This is a design story about a nanobody (a VHH, the single-domain antibody fragment) and its target, the sodium-specific ATP synthase epsilon chain from Thermosediminibacteraceae.

Target sequence: MTFRFIMFSPSGSVEHDVTKLILPGLEGDIGVLARHAPEIIALRAGRLKVLGNDFEEYYSVGTGLVKVLPRETTVITEYFKRDGA

Starting nanobody: QVQLVESGGGLVQAGDSLTLSCAASGRISSVYNMGWFRQHPGKEREFVASISLKSNTKYYADSVKGRFTISRDDVKNMVYLQMNSLKPEDTAVYYCAATDKNAEYNSASEYDYWGQGTQVTVSS

Backbone model:
């Protein structure tokens, strides 16, 4: 099952339909799947992993906030860059 | 070996919407990213939006977020840019571009294939 992933920074945005996120939360890495209960997560600087049915993508991110909803997760971060490009 | 043809440009009023289309032909099975850049008079091309044909990840420049949407039709080998809430500062020549490598999505130097451009003019 997929959910919408959106990430914003001052330089731009990325959006994607994904199956799982691994987020660098303040208290440790947090996995998010579809139908995850609503939650606000404080984001630490670190590596954010994005998984789909046939792909993986990685981003270096700065500090920020994550709003989790059952069908959509929004990340607001001071910085992001796609790793491996 | 990849040919790109843009269409859909024109003269519109501020606040209007416009859809740009990019038709791709040739060796398109190897294309990794397609996207849109724009060039204002006397300036370098700047990134607008792109889409990965491998993962469907969509990227947007900050100046167009919330107003522009990129999409694709794999059957027709088309990429579209839906431009809403157009402003005079969106006036530019818009270029479709493609690359066959997993490179920086927002760097014009990483794109090897370019269309001829289509003019978008937004009057106040």
């Amino acid at each position: 099952m997929t959910f919408r992933f959106i990430m914003f920074s001052p330089s731009g945005s990325v959006e994607h339909d994904v199956t799982k996120l691994i987020l660098p939360g303040l208290e440790g890495d947090i996995g998010v799947l579809a139908r995850h209960a609503p939650e606000i997560i404080a984001l630490r600087a670190g590596r954010l992993k994005v998984l789909g049915n046939d792909f993986e993508e990685y981003y270096s991110v700065g500090t920020g906030l994550v709003k989790v909803l059952p069908r959509e997760t929004t990340v607001i971060t001071e910085y992001f860059k796609r790793d491996g490009a | 070996q990849v040919q790109l043809v843009e269409s859909g440009g024109g003269l519109v009023q501020a606040g209007d919407s416009l859809t740009l289309s990019c038709a791709a032909s040739g060796r398109i099975s190897s294309v990794y990213n397609m996207g849109w850049f724009r060039q204002h008079p006397g300036k370098e091309r700047e990134f607008v939006a792109s889409i990965s044909l491998k993962s469907n990840t969509k990227y947007y420049a900050d100046s167009v977020k919330g107003r522009f949407t990129i999409s694709r039709d794999d059957v027709k080998n088309m990429v579209y840019l839906q431009m809403n809430s157009l402003k005079p500062e969106d006036t530019a020549v818009y270029y479709c571009a493609a690359t066959d490598k997993n490179a920086e999505y927002n760097s014009a130097s990483e794109y090897d294939y370019w269309g001829q451009g289509t003019q978008v003019t937004v009057s106040s």

Residues are numbered sequentially along each chain. Structures and rankings here are all computed, not measured in an experiment, so "better" and "worse" always mean predicted binding.

The site is a patch of target strands and nearby loops. It mixes greasy surface (Phe8, Val14, Phe55, Tyr59, Phe80) with acids (Glu15, Glu57) and bases (Lys81, Arg82). In the starting model, the nanobody's CDR2 and the framework just after it run along target residues 11 to 16, with backbone hydrogen bonds from binder Lys58, Tyr60 and Asp62 to target Glu15, Ser13 and Ser11. CDR3 reaches Arg82. Each design below is compared with the reference, the best design so far.

### Design 1: p.Ser55Ala and p.Asn56Gln

Q: In CDR2, binder Ser55 packs against target Phe55 and hydrogen-bonds to His16 (through its backbone) and Glu57. Asn56 only grazes Glu15 and His16. What if they become alanine and glutamine?

A: The design ranks worse, and the starting nanobody remains the reference. Neither new side chain can be placed with confidence. Alanine lacks the hydroxyl that serine can offer Glu57, which may contribute, but the two mutations aren't separated.

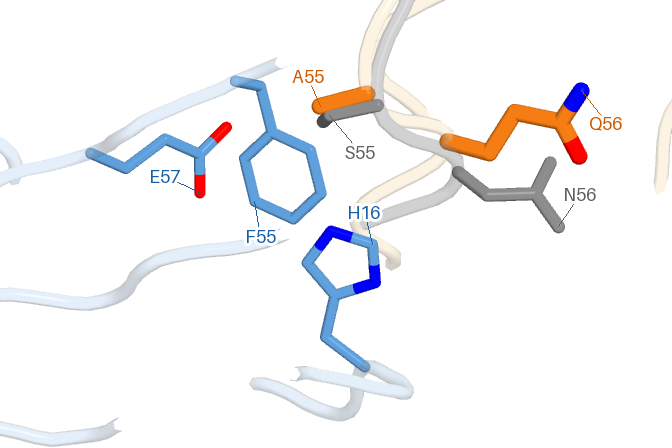
Binder p.Ser55Ala and p.Asn56Gln near target His16, Phe55 and Glu57, with the old side chains gray, the new ones orange and the target blue. Each close-up shows one of several predicted models, with close polar atoms joined by dashes; a bond that most other predictions lack is treated as absent in the text.

### Design 2: p.Asn56Gly and p.Thr57Ala

Q: Next door, binder Thr57 packs on target His16 and hydrogen-bonds to both His16 and Glu57, while Asn56 makes only slight contact. What happens when both are trimmed?

A: This one ranks far better and becomes the reference. Ala57 still packs on His16 but gives up both hydrogen bonds, and in CDR3 Glu104 and Tyr105 now pack on Lys81 and Phe80. Smaller side chains may let the loop sit more comfortably, though the pair can't say which mutation matters.

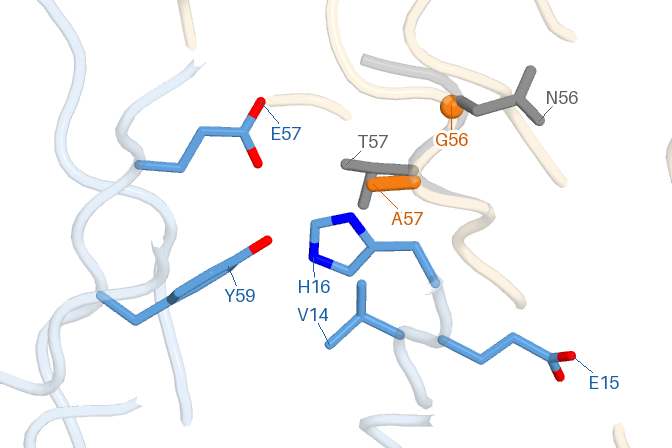
Binder p.Asn56Gly and p.Thr57Ala near target Val14, Glu15, His16, Glu57 and Tyr59.

### Design 3: p.Lys101Thr

Q: Binder Lys101, in CDR3, has no lasting contact with the target. Does replacing it with threonine matter?

A: Hardly: the design ranks level with the reference, which stays. Thr101 makes no steady contact either. Binder Asn33 picks up a hydrogen bond to Arg82, without a visible benefit in rank.

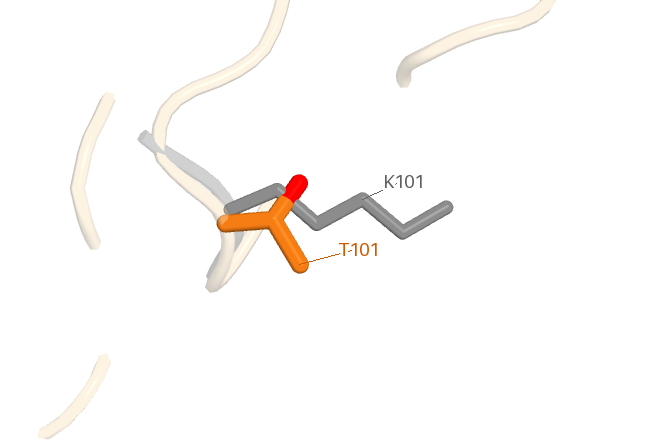
Binder p.Lys101Thr, with no target residue close enough to be drawn.

### Design 4: p.Tyr59Thr

Q: Binder Tyr59, in CDR2, packs on target Val14 and Tyr59 and hydrogen-bonds to Tyr59 and Arg82. Can threonine stand in?

A: It ranks far worse, so the reference is unchanged. Thr59 keeps only its packing on Val14, and the backbone hydrogen bond from binder Ala103 to Arg82 disappears too. Threonine is much smaller than tyrosine, and probably covers too little of this surface.

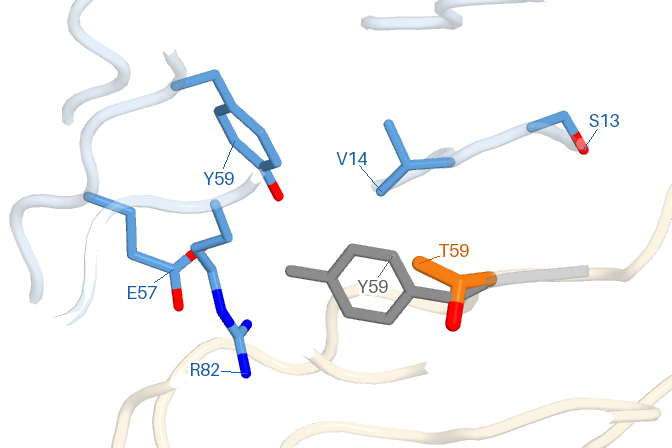
Binder p.Tyr59Thr near target Ser13, Val14, Glu57, Tyr59 and Arg82.

### Design 5: p.Ala103Gly

Q: Binder Ala103, in CDR3, hydrogen-bonds to target Arg82 through its backbone. What does removing its small side chain do?

A: The design ranks better and is the new reference. Gly103 keeps the backbone hydrogen bond, while binder Tyr32 now packs on Arg82 and Asn33 hydrogen-bonds to it. The missing methyl group may leave neighbours more room around the arginine.

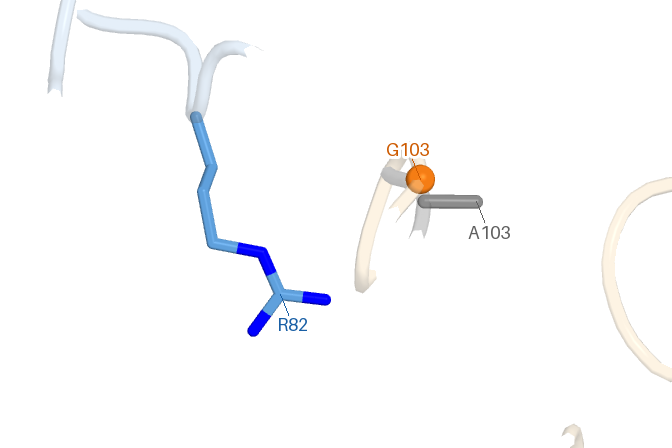
Binder p.Ala103Gly near target Arg82.

### Design 6: p.Tyr32Phe and p.Tyr59Met

Q: In the reference, binder Tyr32 (CDR1) hydrogen-bonds to target Glu57 and packs on Arg82. Tyr59 packs on Val14 and Tyr59, with hydrogen bonds to Tyr59 and Arg82. Can both lose their hydroxyls, one becoming phenylalanine and the other methionine?

A: The result ranks about the same, and the reference holds. Phe32 has no steady contact, Met59 packs only on Val14, and Asn33 loses its bond to Arg82. Methionine is still large and greasy, which may offset the lost hydrogen bonds, but the contacts alone don't show how.

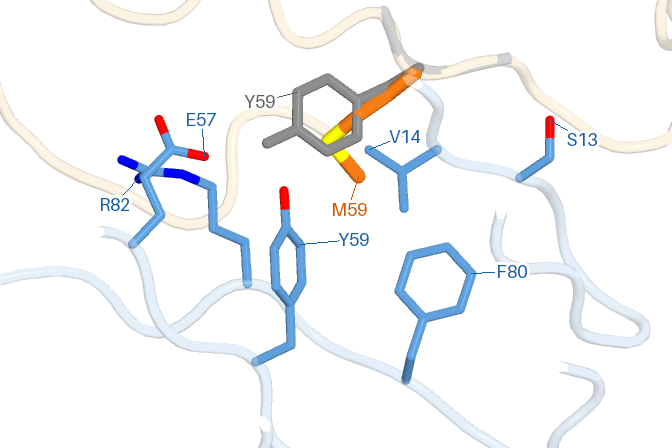
Binder p.Tyr59Met, from the double mutant, near target Ser13, Val14, Glu57, Tyr59, Phe80 and Arg82.

### Design 7: p.Tyr32Asp and p.Tyr59Glu

Q: The same two tyrosines, with the same contacts to Val14, Glu57, Tyr59 and Arg82, now both become acids. Does negative charge help here?

A: It ranks far worse, leaving the reference in place. Asp32 finds no steady partner, and Glu59 only skims Ser13, Val14 and Phe80. Charged side chains are a poor replacement for aromatic packing on a greasy surface, a likely reason, though the share of each mutation is unknown.

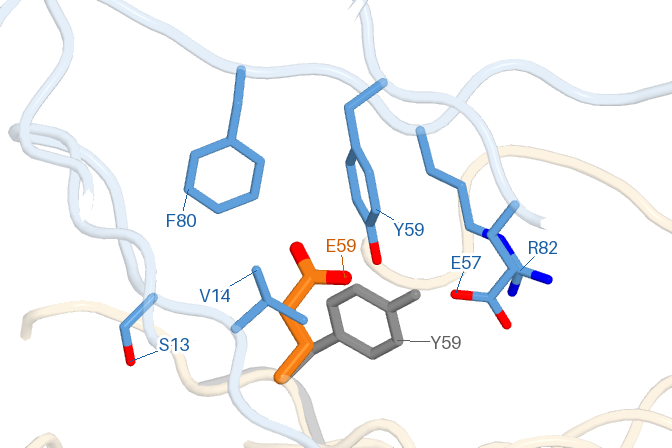
Binder p.Tyr59Glu, from the double mutant, near target Ser13, Val14, Glu57, Tyr59, Phe80 and Arg82.

### Design 8: p.Glu104Trp

Q: Binder Glu104, in CDR3, lies near target Lys81 and Arg82 with only light contact. Would a big aromatic do more?

A: The design ranks worse and is dropped. Yet Trp104 packs on Lys81 and adds a backbone hydrogen bond to Arg82, so the contact list doesn't explain the drop. One possibility is the loss of a negative charge beside two basic residues.

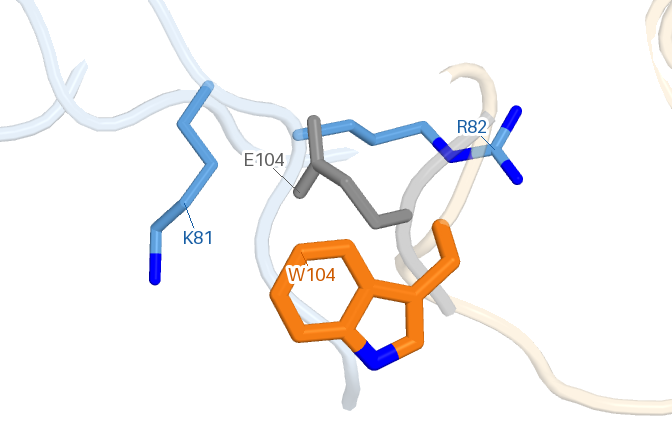
Binder p.Glu104Trp near target Lys81 and Arg82.

### Design 9: p.Ser109Ala

Q: Binder Ser109, late in CDR3, has no steady target contact. Does losing its hydroxyl change anything?

A: The two designs rank about equal, and the reference stays. Ala109 doesn't touch the target steadily either, so a neutral result is unsurprising.

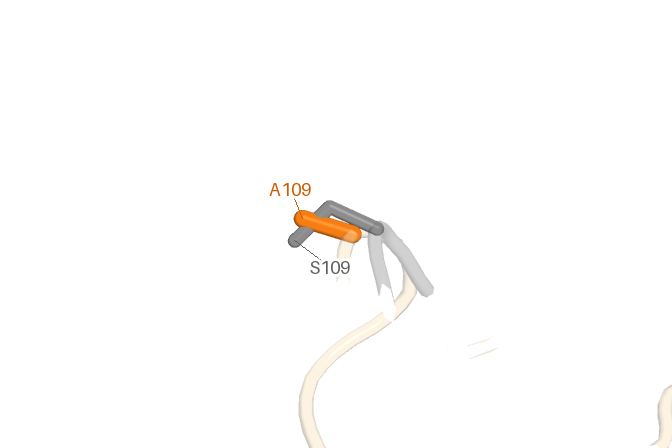
Binder p.Ser109Ala, with no target residue close enough to be drawn.

### Design 10: p.Gly103Asp

Q: Binder Gly103 hydrogen-bonds to target Arg82 through its backbone. Could an aspartate here exploit the arginine's positive charge?

A: It ranks worse, so Gly103 stays. Asp103 packs on Gly84 instead and forms no salt bridge, while binder Asn102 gains a backbone hydrogen bond to Arg82. As with the earlier alanine, any side chain here may simply take up needed space.

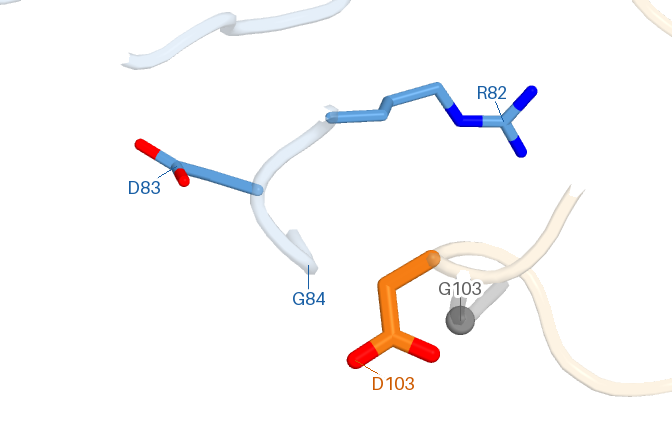
Binder p.Gly103Asp near target Arg82, Asp83 and Gly84.

### Design 11: p.Ala57Thr

Q: Binder Ala57 packs on target His16. What if threonine returns, with Gly56 left in place?

A: The design ranks far worse, and the reference keeps Ala57. Thr57 packs on His16 and even gains a hydrogen bond to Glu57, but binder Tyr32 loses its contacts with Glu57 and Arg82, and Asn33 its bond to Arg82. The extra bulk is probably what this spot tolerates badly. This single mutation also shows that alanine at 57 matters in its own right.

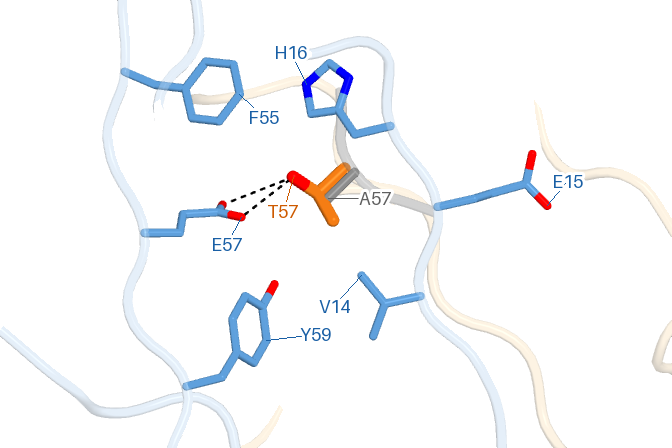
Binder p.Ala57Thr near target Val14, Glu15, His16, Phe55, Glu57 and Tyr59.

### Design 12: p.Ala57Leu and p.Lys58His

Q: Binder Ala57 packs on target His16, and Lys58 pairs backbone to backbone with Glu15. Can leucine and histidine take their places?

A: Far worse is where this one ranks, and the reference stands. Neither new residue has a confident position. Leucine is bulkier than alanine, in line with the threonine result, but histidine's part can't be separated.

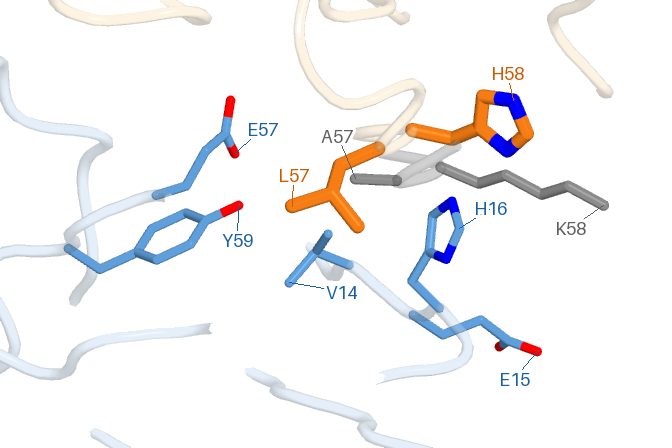
Binder p.Ala57Leu and p.Lys58His near target Val14, Glu15, His16, Glu57 and Tyr59.

### Design 13: p.Tyr105Trp

Q: Binder Tyr105, in CDR3, packs on target Phe80 and Arg82. Is a larger aromatic ring an advantage?

A: There is little to choose between them in rank, so the reference remains. Trp105 packs on Gly12 and Phe80, and Asn102 gains contacts with Gly84, but framework Asp62 loses its contacts with Pro10 and Ser11. These gains and losses may roughly cancel.

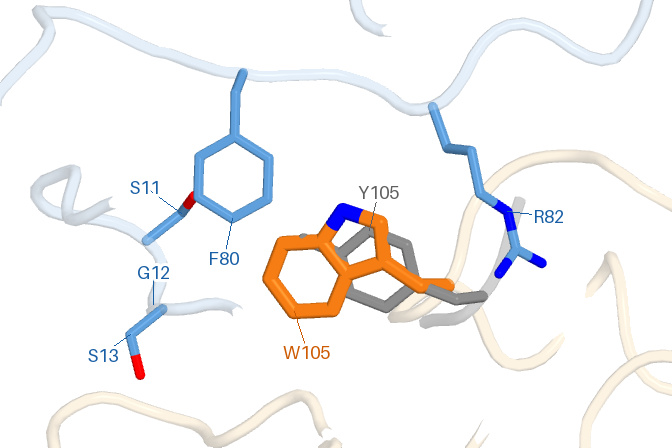
Binder p.Tyr105Trp near target Ser11, Gly12, Ser13, Phe80 and Arg82.

### Design 14: p.Glu104Lys

Q: Binder Glu104 sits lightly against target Lys81 and Arg82. What if its charge is reversed?

A: The lysine version ranks worse and isn't carried forward. Lys104 makes only slight contact with Arg82. Putting a positive charge beside two others probably causes repulsion.

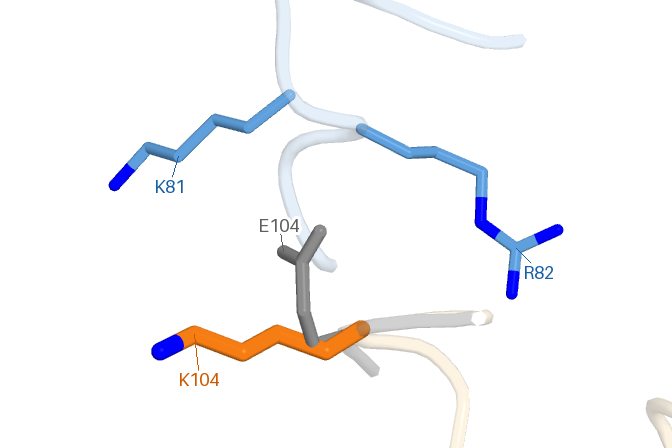
Binder p.Glu104Lys near target Lys81 and Arg82.

### Design 15: p.Asn102Leu

Q: Binder Asn102, in CDR3, hydrogen-bonds to target Arg82. Can a greasy side chain replace it?

A: It ranks on a par with the reference, which is kept. Leu102 gives up the hydrogen bond but packs on Arg82, Gly84 and Ala85, a trade that may come out even.

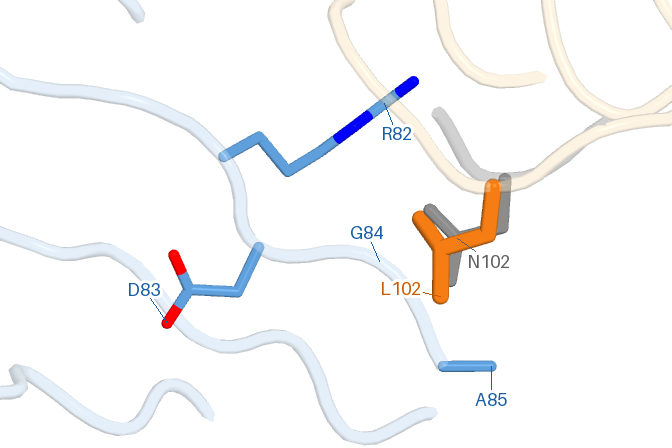
Binder p.Asn102Leu near target Arg82, Asp83, Gly84 and Ala85.

### Design 16: p.Asn33Asp

Q: Binder Asn33, in CDR1, hydrogen-bonds to target Arg82. What does a negative charge do at this position?

A: The design ranks better and becomes the reference. Asp33 forms a salt bridge with Arg82, although binder Tyr32 and Tyr59 lose hydrogen bonds to Glu57 and Arg82, and Tyr105 no longer packs on Phe80. Opposite charges attract, which likely outweighs those losses.

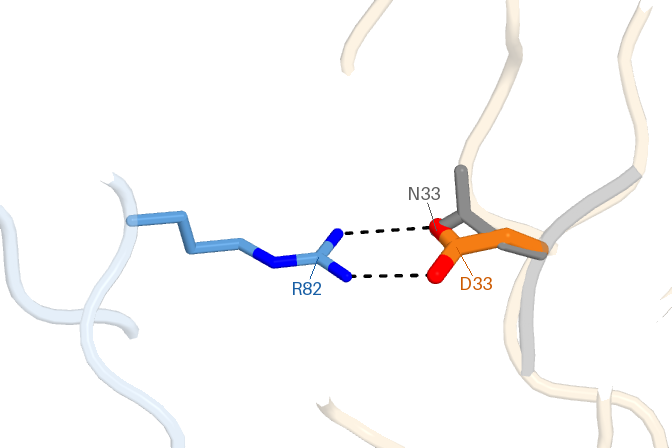
Binder p.Asn33Asp near target Arg82.

### The best design

The last reference is the best overall, and is predicted to rank far better than the start. It carries p.Asn33Asp, p.Asn56Gly, p.Thr57Ala and p.Ala103Gly.

Final nanobody: QVQLVESGGGLVQAGDSLTLSCAASGRISSVYDMGWFRQHPGKEREFVASISLKSGAKYYADSVKGRFTISRDDVKNMVYLQMNSLKPEDTAVYYCAATDKNGEYNSASEYDYWGQGTQVTVSS

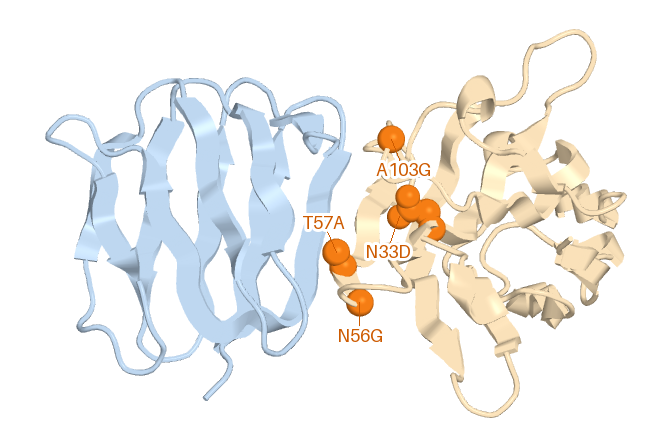
The whole final complex, with the target pale blue, the nanobody pale orange and the side chains that differ from the start shown as orange spheres.

### What this target wants from a binder

The predictions favor concentrating on Arg82. An acid at binder position 33 suits it, but the same charge at 103 does not: there glycine beats both alanine and aspartate, so the backbone should be left bare. At 104, glutamate is favored over tryptophan and lysine, and a positive charge next to Lys81 and Arg82 is best avoided.

Against His16, position 57 needs to be small. Alanine is favored, threonine ranks far worse on its own, and leucine fails alongside a change at 58. Glycine at 56 arrived together with Ala57, so its own value is unknown.

Position 59 faces Val14 and Tyr59 and calls for a large side chain. Tyrosine serves well and threonine does not; methionine held level and glutamate fell far behind, but both were tested with a change at 32. At 105, either tyrosine or tryptophan will do.

Position 102 accepts asparagine or leucine, and 101 and 109 look free to vary. Ser55 is worth keeping, with some doubt, since it was only changed together with 56. The backbone pairing of 58, 60 and 62 with the target's edge runs through the final model and seems sensible to preserve, though no design tests it alone.